# Mutating a minibinder against Komagataella Sen15

The target, a tRNA-splicing endonuclease subunit Sen15 domain-containing protein from Komagataella: MSLLDVVQTNLEHFHFWTHVNILDDFVIQGYPKESLTKNTAQDTLEFVYPAHISQNLSLSDIEGIFNRIDRLLGVRPKRIVIGVVTDDGSVVYYFAHEGLIKPSKV

The starting design, an 88-residue minibinder: SNDQVVQIVLIFDGLDPEDLEIETRVVSGDRVEVTARPKSPDDPETWVFTITLHDDARPGTHRVDVDARYPDEVYRFIFLVPKSVVDN

Here is the predicted structure of the unmutated complex.
């Protein structure tokens, strides 16, 4: 079972997200059952990048995820979710926000 | 140990480690601890966030906020960590 499949299953069956689809074999998109944070508008489409807990993601990796979503959809999300798959198969989620990631030096 | 421990690694590449300040905050629950430390003196841009859910932590999702402060910038991460008492 791929990391994409693990995270998709977790979102659909344990967190009850709707309209859950894998985008370009890259991220999972979907609507959370309830707002993930108090400041999030209802019915916000979220993008979840699956990672294994042994992966060490960098700011550059995260910027690359934003850039790829932007390229695929023509719209850059304000934030993304990283779904970290642990060794026991549980998934820990964290947000990374656009606009707070330092641009590359000139 | 009956505690649930999660370690999340983030690499703050392209930043001067001396100018980076990491602030962590447990938003919900007092049976959750978070520590943040550089991986090693030789790799100071790589940070390890250790989130510990005590065995008696309430069921459900716990929130930990991380602000990585750099001059004129803040990189914000919000960790949502699940705990279940039903299986415990």
């Amino acid at each position: 079972m791929s990391l994409l499949d693990v995270v998709q299953t977790n979102l659909e069956h344990f967190h009850f997200w709707t309209h859950v689809n894998i985008l370009d074999d890259f991220v999972i998109q979907g609507y959370p059952k309830e707002s993930l944070t108090k400041n999030t508008a209802q019915d916000t489409l979220e993008f979840v990048y699956p990672a294994h807990i042994s992966q060490n993601l960098s700011l550059s990796d995260i910027e690359g995820i934003f850039n790829r979503i932007d390229r695929l959809l023509g719209v850059r999300p304000k934030r993304i979710v990283i779904g970290v798959v642990t060794d026991d198969g549980s998934v820990v989620y964290y947000f990374a926000h656009e606009g707070l990631i330092k641009p590359s030096k000139v | 140990s009956n505690d649930q421990v999660v370690q999340i690694v983030l690499i703050f590449d392209g930043l001067d480690p001396e100018d980076l300040e990491i602030e962590t905050r447990v938003v919900s629950g007092d049976r959750v601890e978070v520590t943040a430390r550089p991986k090693s003196p030789d790799d100071p841009e790589t940070w390890v966030f250790t989130i510990t859910l005590h065995d008696d932590a309430r069921p459900g999702t716990h929130r930990v906020d991380v602000d990585a402060r750099y001059p004129d910038e803040v990189y914000r991460f919000i960790f949502l960590v699940p705990k279940s008492v039903v299986d415990n």

The site comprises the target's strand around Y93 to H97, the loop that follows it, and a loop and helix spanning N56 to I62. The binder pairs backbone to backbone with the target through its strand 1 (around I11) and strand 6 (around I78).

All structures and binding outcomes here are computed, not measured. Each mutant is built on and compared with the template, meaning the best design so far. Mutations always refer to the binder.

## L10S

Binder L10, in strand 1, rests against target Y94. L10S is predicted to be strongly affinity-lowering. The mutant cannot be placed on the target with confidence, so its contacts are unknown. Small, polar serine probably cannot replace leucine's hydrophobic contact with the ring.

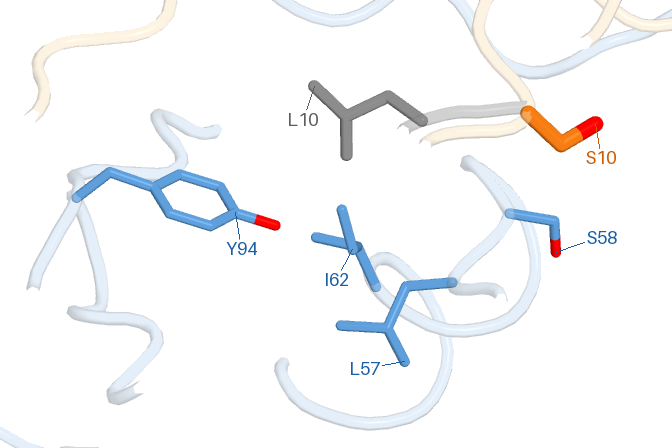
L10S near target L57, S58, I62 and Y94, with the old side chain gray, the new one orange and target residues blue. The close-ups each come from a single predicted structure, whose polar contacts are dashed; the text follows the consensus of the predictions, so the two can differ.

## L80M

In strand 6, L80 makes a backbone hydrogen bond with target Y93 and leans on target F95. With L80M in place, the binder appears to match the template in predicted affinity. Methionine keeps both interactions, suggesting that either flexible hydrophobic side chain serves. The template retains leucine.

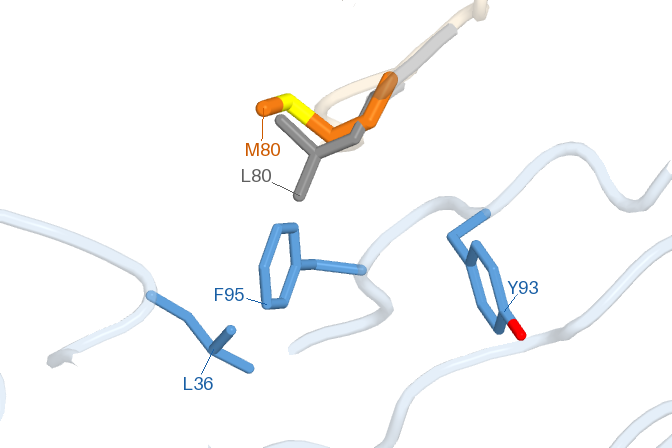
L80M with target L36, Y93 and F95.

## I78E

I78, also in strand 6, meets target F95 through both a backbone hydrogen bond and side-chain packing. For I78E, binding is expected to increase. Glutamate preserves these contacts and adds a hydrogen bond to target H97, which isoleucine's hydrocarbon side chain cannot make. That polar pairing is the likely gain, and this mutant becomes the template.

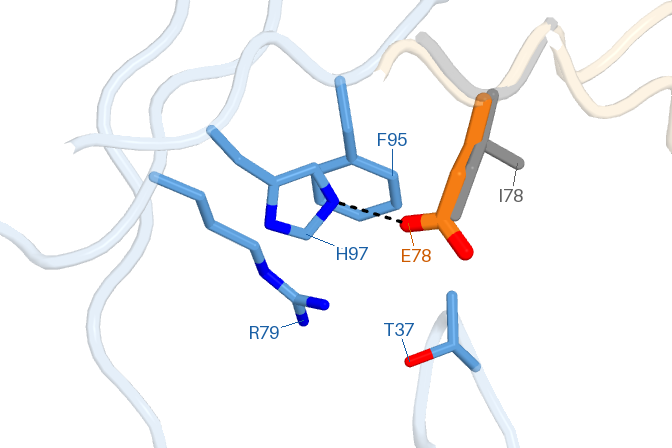
I78E with target T37, R79, F95 and H97.

## E78S

The new E78 contacts target F95 and hydrogen-bonds to target H97. Once E78S is in the sequence, predicted affinity is about unchanged. Serine maintains the same interactions, so the position seems to reward hydrogen bonding without needing length or negative charge. E78 stays.

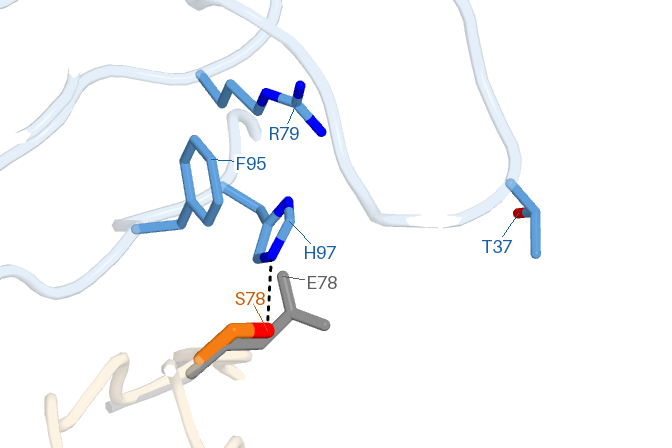
E78S with target T37, R79, F95 and H97.

## F12H

F12, in the loop after strand 1, lies against target L59. The F12H mutant is predicted to bind far more weakly than the template. Histidine still reaches L59, but binder L10 shifts from target Y94 to L57, binder F77 leaves target I62, and binder R76 loses its backbone bond to target H97. A more polar ring probably suits the leucine poorly and unsettles the neighboring packing.

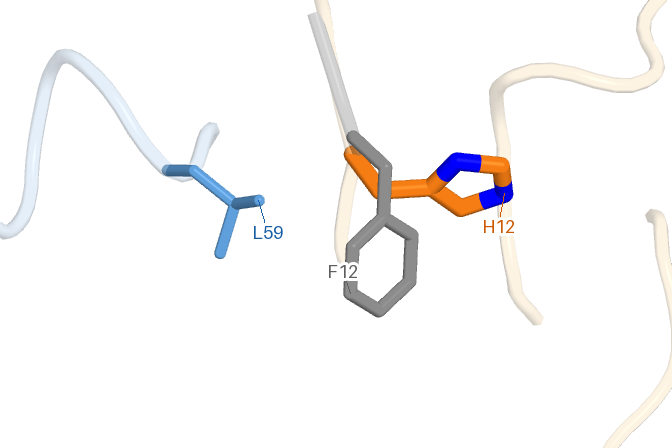
F12H beside target L59.

## L15V

L15, in the same loop, also touches target L59. L15V is predicted to be affinity-preserving. The shorter valine makes no consistent contact with the target, which suggests that this contact contributes little. The template keeps L15.

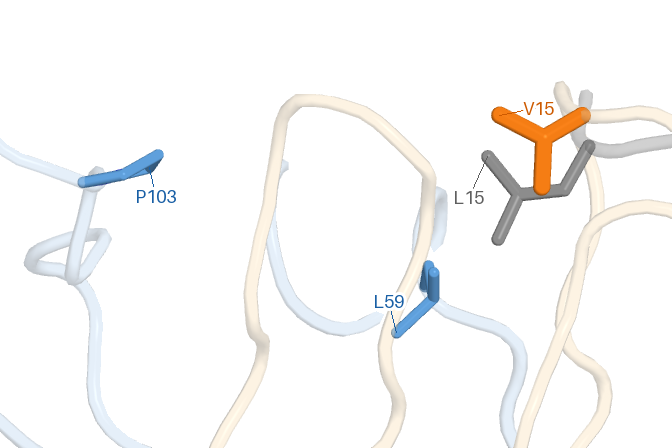
L15V with target L59 and P103.

## L10Y

Here tyrosine replaces the leucine that contacts target Y94. With L10Y in place, the modelled binder underperforms the template. The ring lies against target L57, S58, L59 and I62 instead, while binder I8 loses target Y94 and binder R76 loses target H97. Taken with L10S, this suggests that the position needs a hydrophobe of about leucine's size, and that extra contacts do not make up for displaced ones.

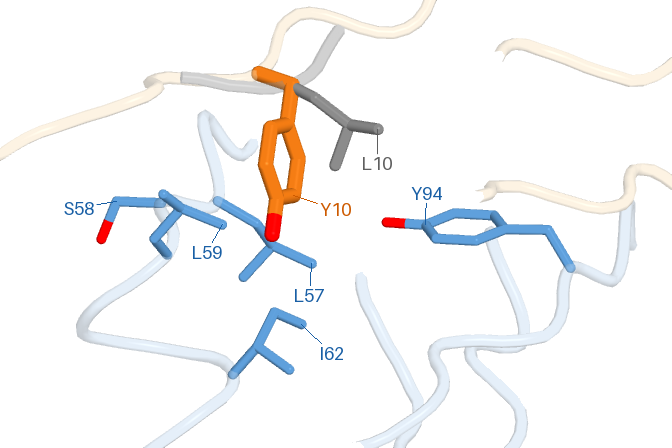
L10Y with target L57, S58, L59, I62 and Y94.

## F77W

F77, in strand 6, nestles among target I62, Y94 and A96. For F77W, binding is expected to fall sharply. Tryptophan keeps those neighbors and reaches target L59 too, but the backbone bond between binder R76 and target H97 disappears. The larger ring may be too bulky for this hydrophobic patch.

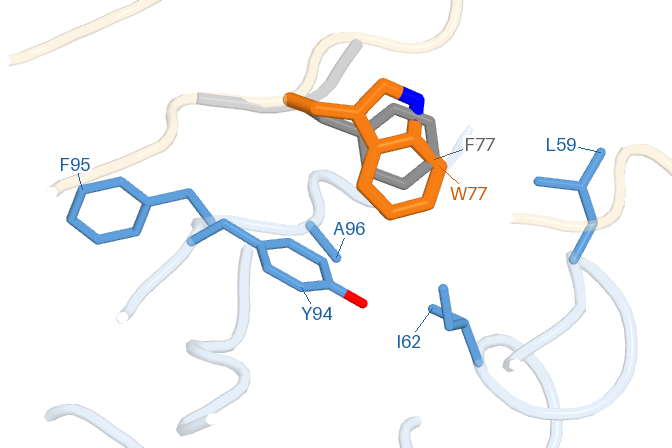
F77W with target L59, I62, Y94, F95 and A96.

## D13L

Loop residue D13 hydrogen-bonds to the backbone of target L59 and S60, and to the S60 side chain. Once D13L is in the sequence, predicted affinity is much lower. No reliable bound arrangement emerges. Aspartate is well suited to capping the exposed backbone NH groups at the start of a helix, and leucine's inability to do so probably explains the loss.

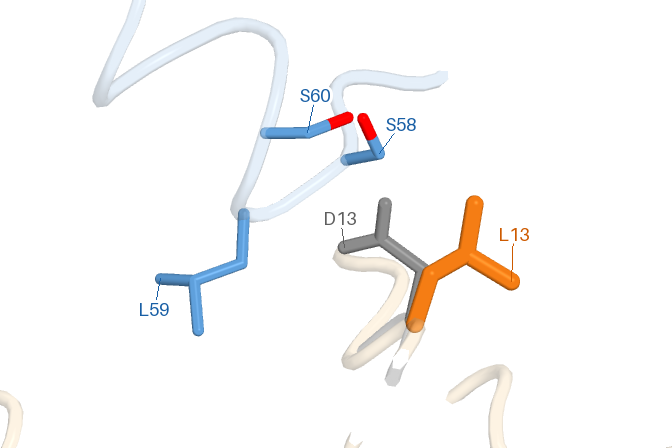
D13L with target S58, L59 and S60.

## E73R

E73, at the start of strand 6, only grazes target I101, K102 and P103. The E73R mutant is predicted to bind more strongly and becomes the template. Arginine itself just brushes target L100, I101 and K102. Around it, however, backbone bonds form from binder D72 to target K102 and from binder V74 to target L100, although binder Y75 loses its contact with L100. The extended pairing may contribute, but the side chain's faint contacts do not explain the gain.

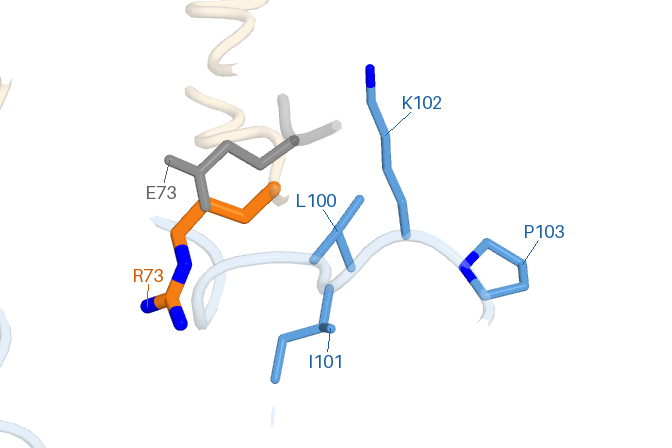
E73R with target L100, I101, K102 and P103.

## K39R

K39 sits in a binder loop, in marginal contact with target N56. K39R is predicted to leave affinity level. Arginine touches N56 just as lightly, as might be expected when one long, positive side chain replaces another at the rim. K39 stays.

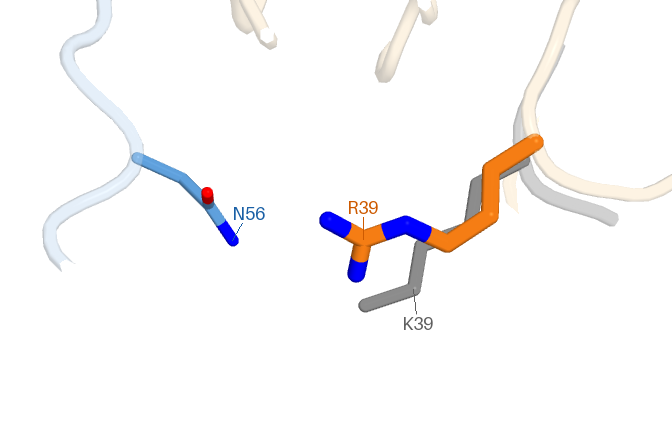
K39R near target N56.

## R76T

R76, in strand 6, lies against target H97 and shares a backbone bond with it. With R76T in place, the binder appears to equal the template in computed affinity. Threonine keeps both interactions; binder I8 gains contact with target V84, while binder V74 loses its backbone bond to target L100. The main chain probably matters more here than arginine's charge. R76 is retained.

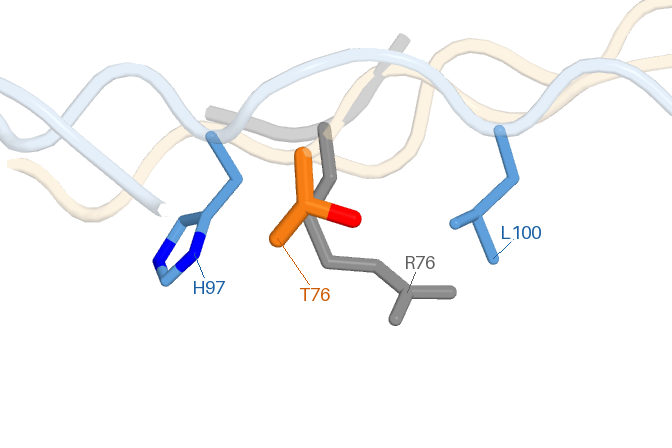
R76T with target H97 and L100.

## R73F

R73 skims target L100, I101 and K102. For R73F, binding is expected to decrease. Phenylalanine settles against I101, and binder I8 picks up target V84, so lost contacts do not account for the result. This edge position may simply prefer a flexible, positive side chain to an aromatic or acidic one.

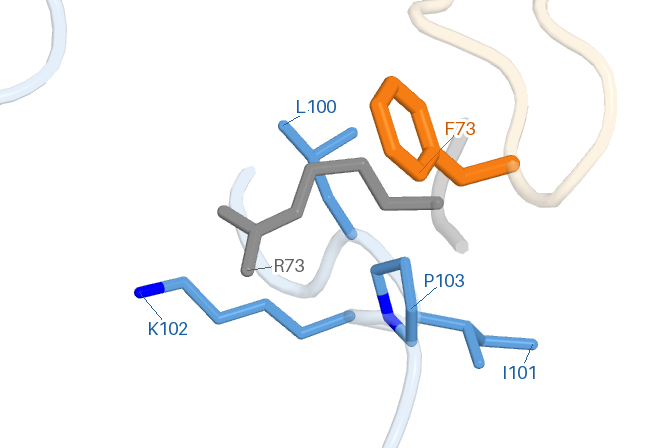
R73F with target L100, I101, K102 and P103.

## F12S

Serine now replaces the phenylalanine that covers target L59. Once F12S is in the sequence, predicted affinity is far lower. Serine scarcely reaches L59, and binder D13 and L15 lose their respective hydrogen bond and packing with it. Binder L10 slides from target Y94 to S58 and L59, while binder I8 gains target V84. As with histidine, losing the nonpolar ring seems to disturb the whole neighborhood.

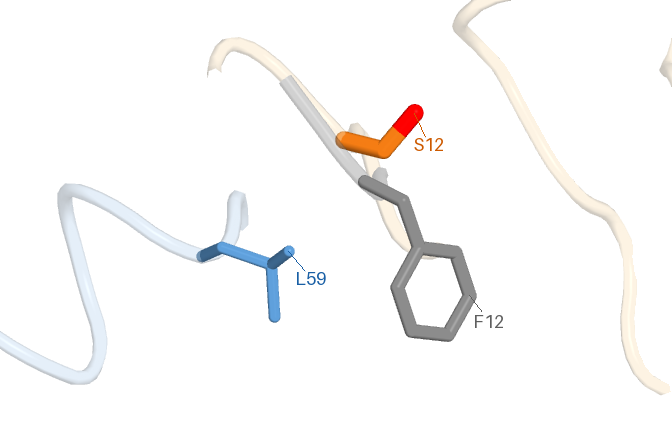
F12S beside target L59.

## F77W with R73 present

F77 still contacts target I62, Y94 and A96, but the template now carries R73. In this setting, F77W is predicted to bind more weakly. Tryptophan trades I62 for target L59, and binder I8 gains target V84. The backbone bond of binder R76 survives this time, so poor fit of the larger ring is the likelier common cause.

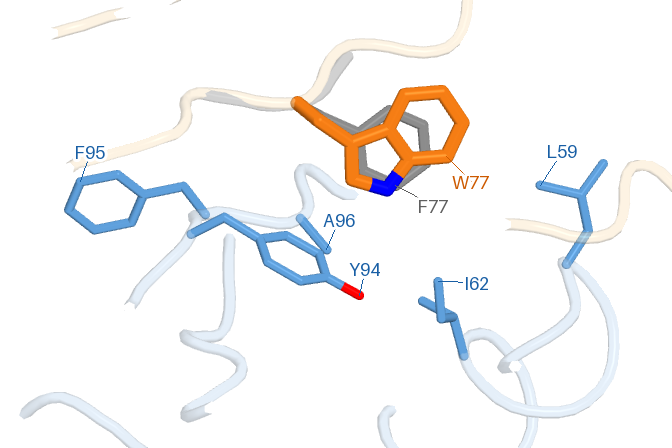
F77W with target L59, I62, Y94, F95 and A96.

## D13S

D13 caps the target helix through hydrogen bonds to L59 and S60. D13S is predicted to be affinity-lowering. Serine makes only glancing contact with target S58 and L59, and binder L15 loses L59. New contacts from binder I11 to target L57 and from binder L80 to target L36 evidently do not compensate. Together with D13L, this suggests that the cap needs a carboxylate's reach and charge, beyond mere polarity.

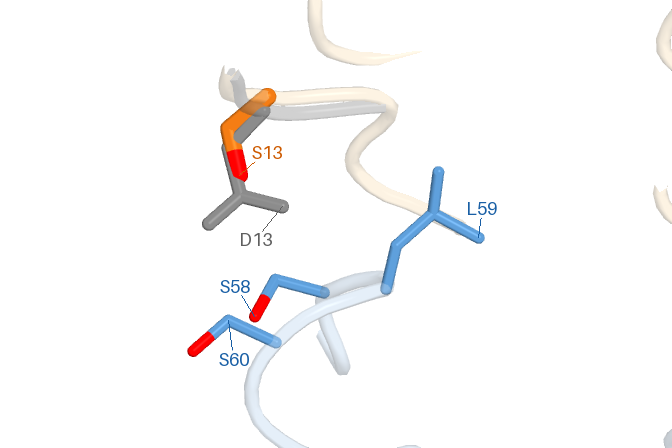
D13S with target S58, L59 and S60.

## The resulting design

The best design carries I78E and E73R, has a confidently modelled interface, and is predicted to bind better than the start: SNDQVVQIVLIFDGLDPEDLEIETRVVSGDRVEVTARPKSPDDPETWVFTITLHDDARPGTHRVDVDARYPDRVYRFEFLVPKSVVDN

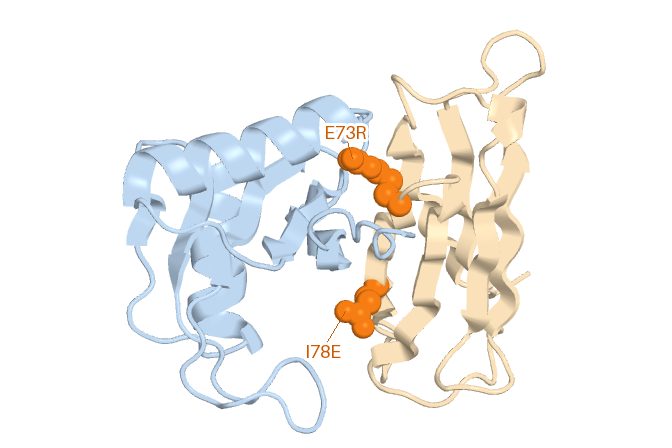
The final complex, with the target pale blue, the binder pale orange and the side chains that differ from the start as orange spheres.

## What this target wants

The predictions favor a binder that pairs its backbone with two stretches of the target: L57 to L59 through binder I11, and Y93 to K102 through strand 6 and the adjoining D72. Between them, they favor well-fitted hydrophobic side chains, with binder L10 on target Y94, F12 on target L59, and F77 among target I62, Y94 and A96. Binder D13 supplies the preferred cap at target L59 and S60.

Toward the edges, the predictions favor a hydrogen-bonding residue at binder position 78, glutamate or serine, facing target H97, and arginine over glutamate or phenylalanine at 73. Binder positions 15, 39, 76 and 80 each tolerate the one replacement tried. The changes to avoid are polar residues at 10 and 12, bulkier rings at 10 and 77, and loss of the aspartate at 13.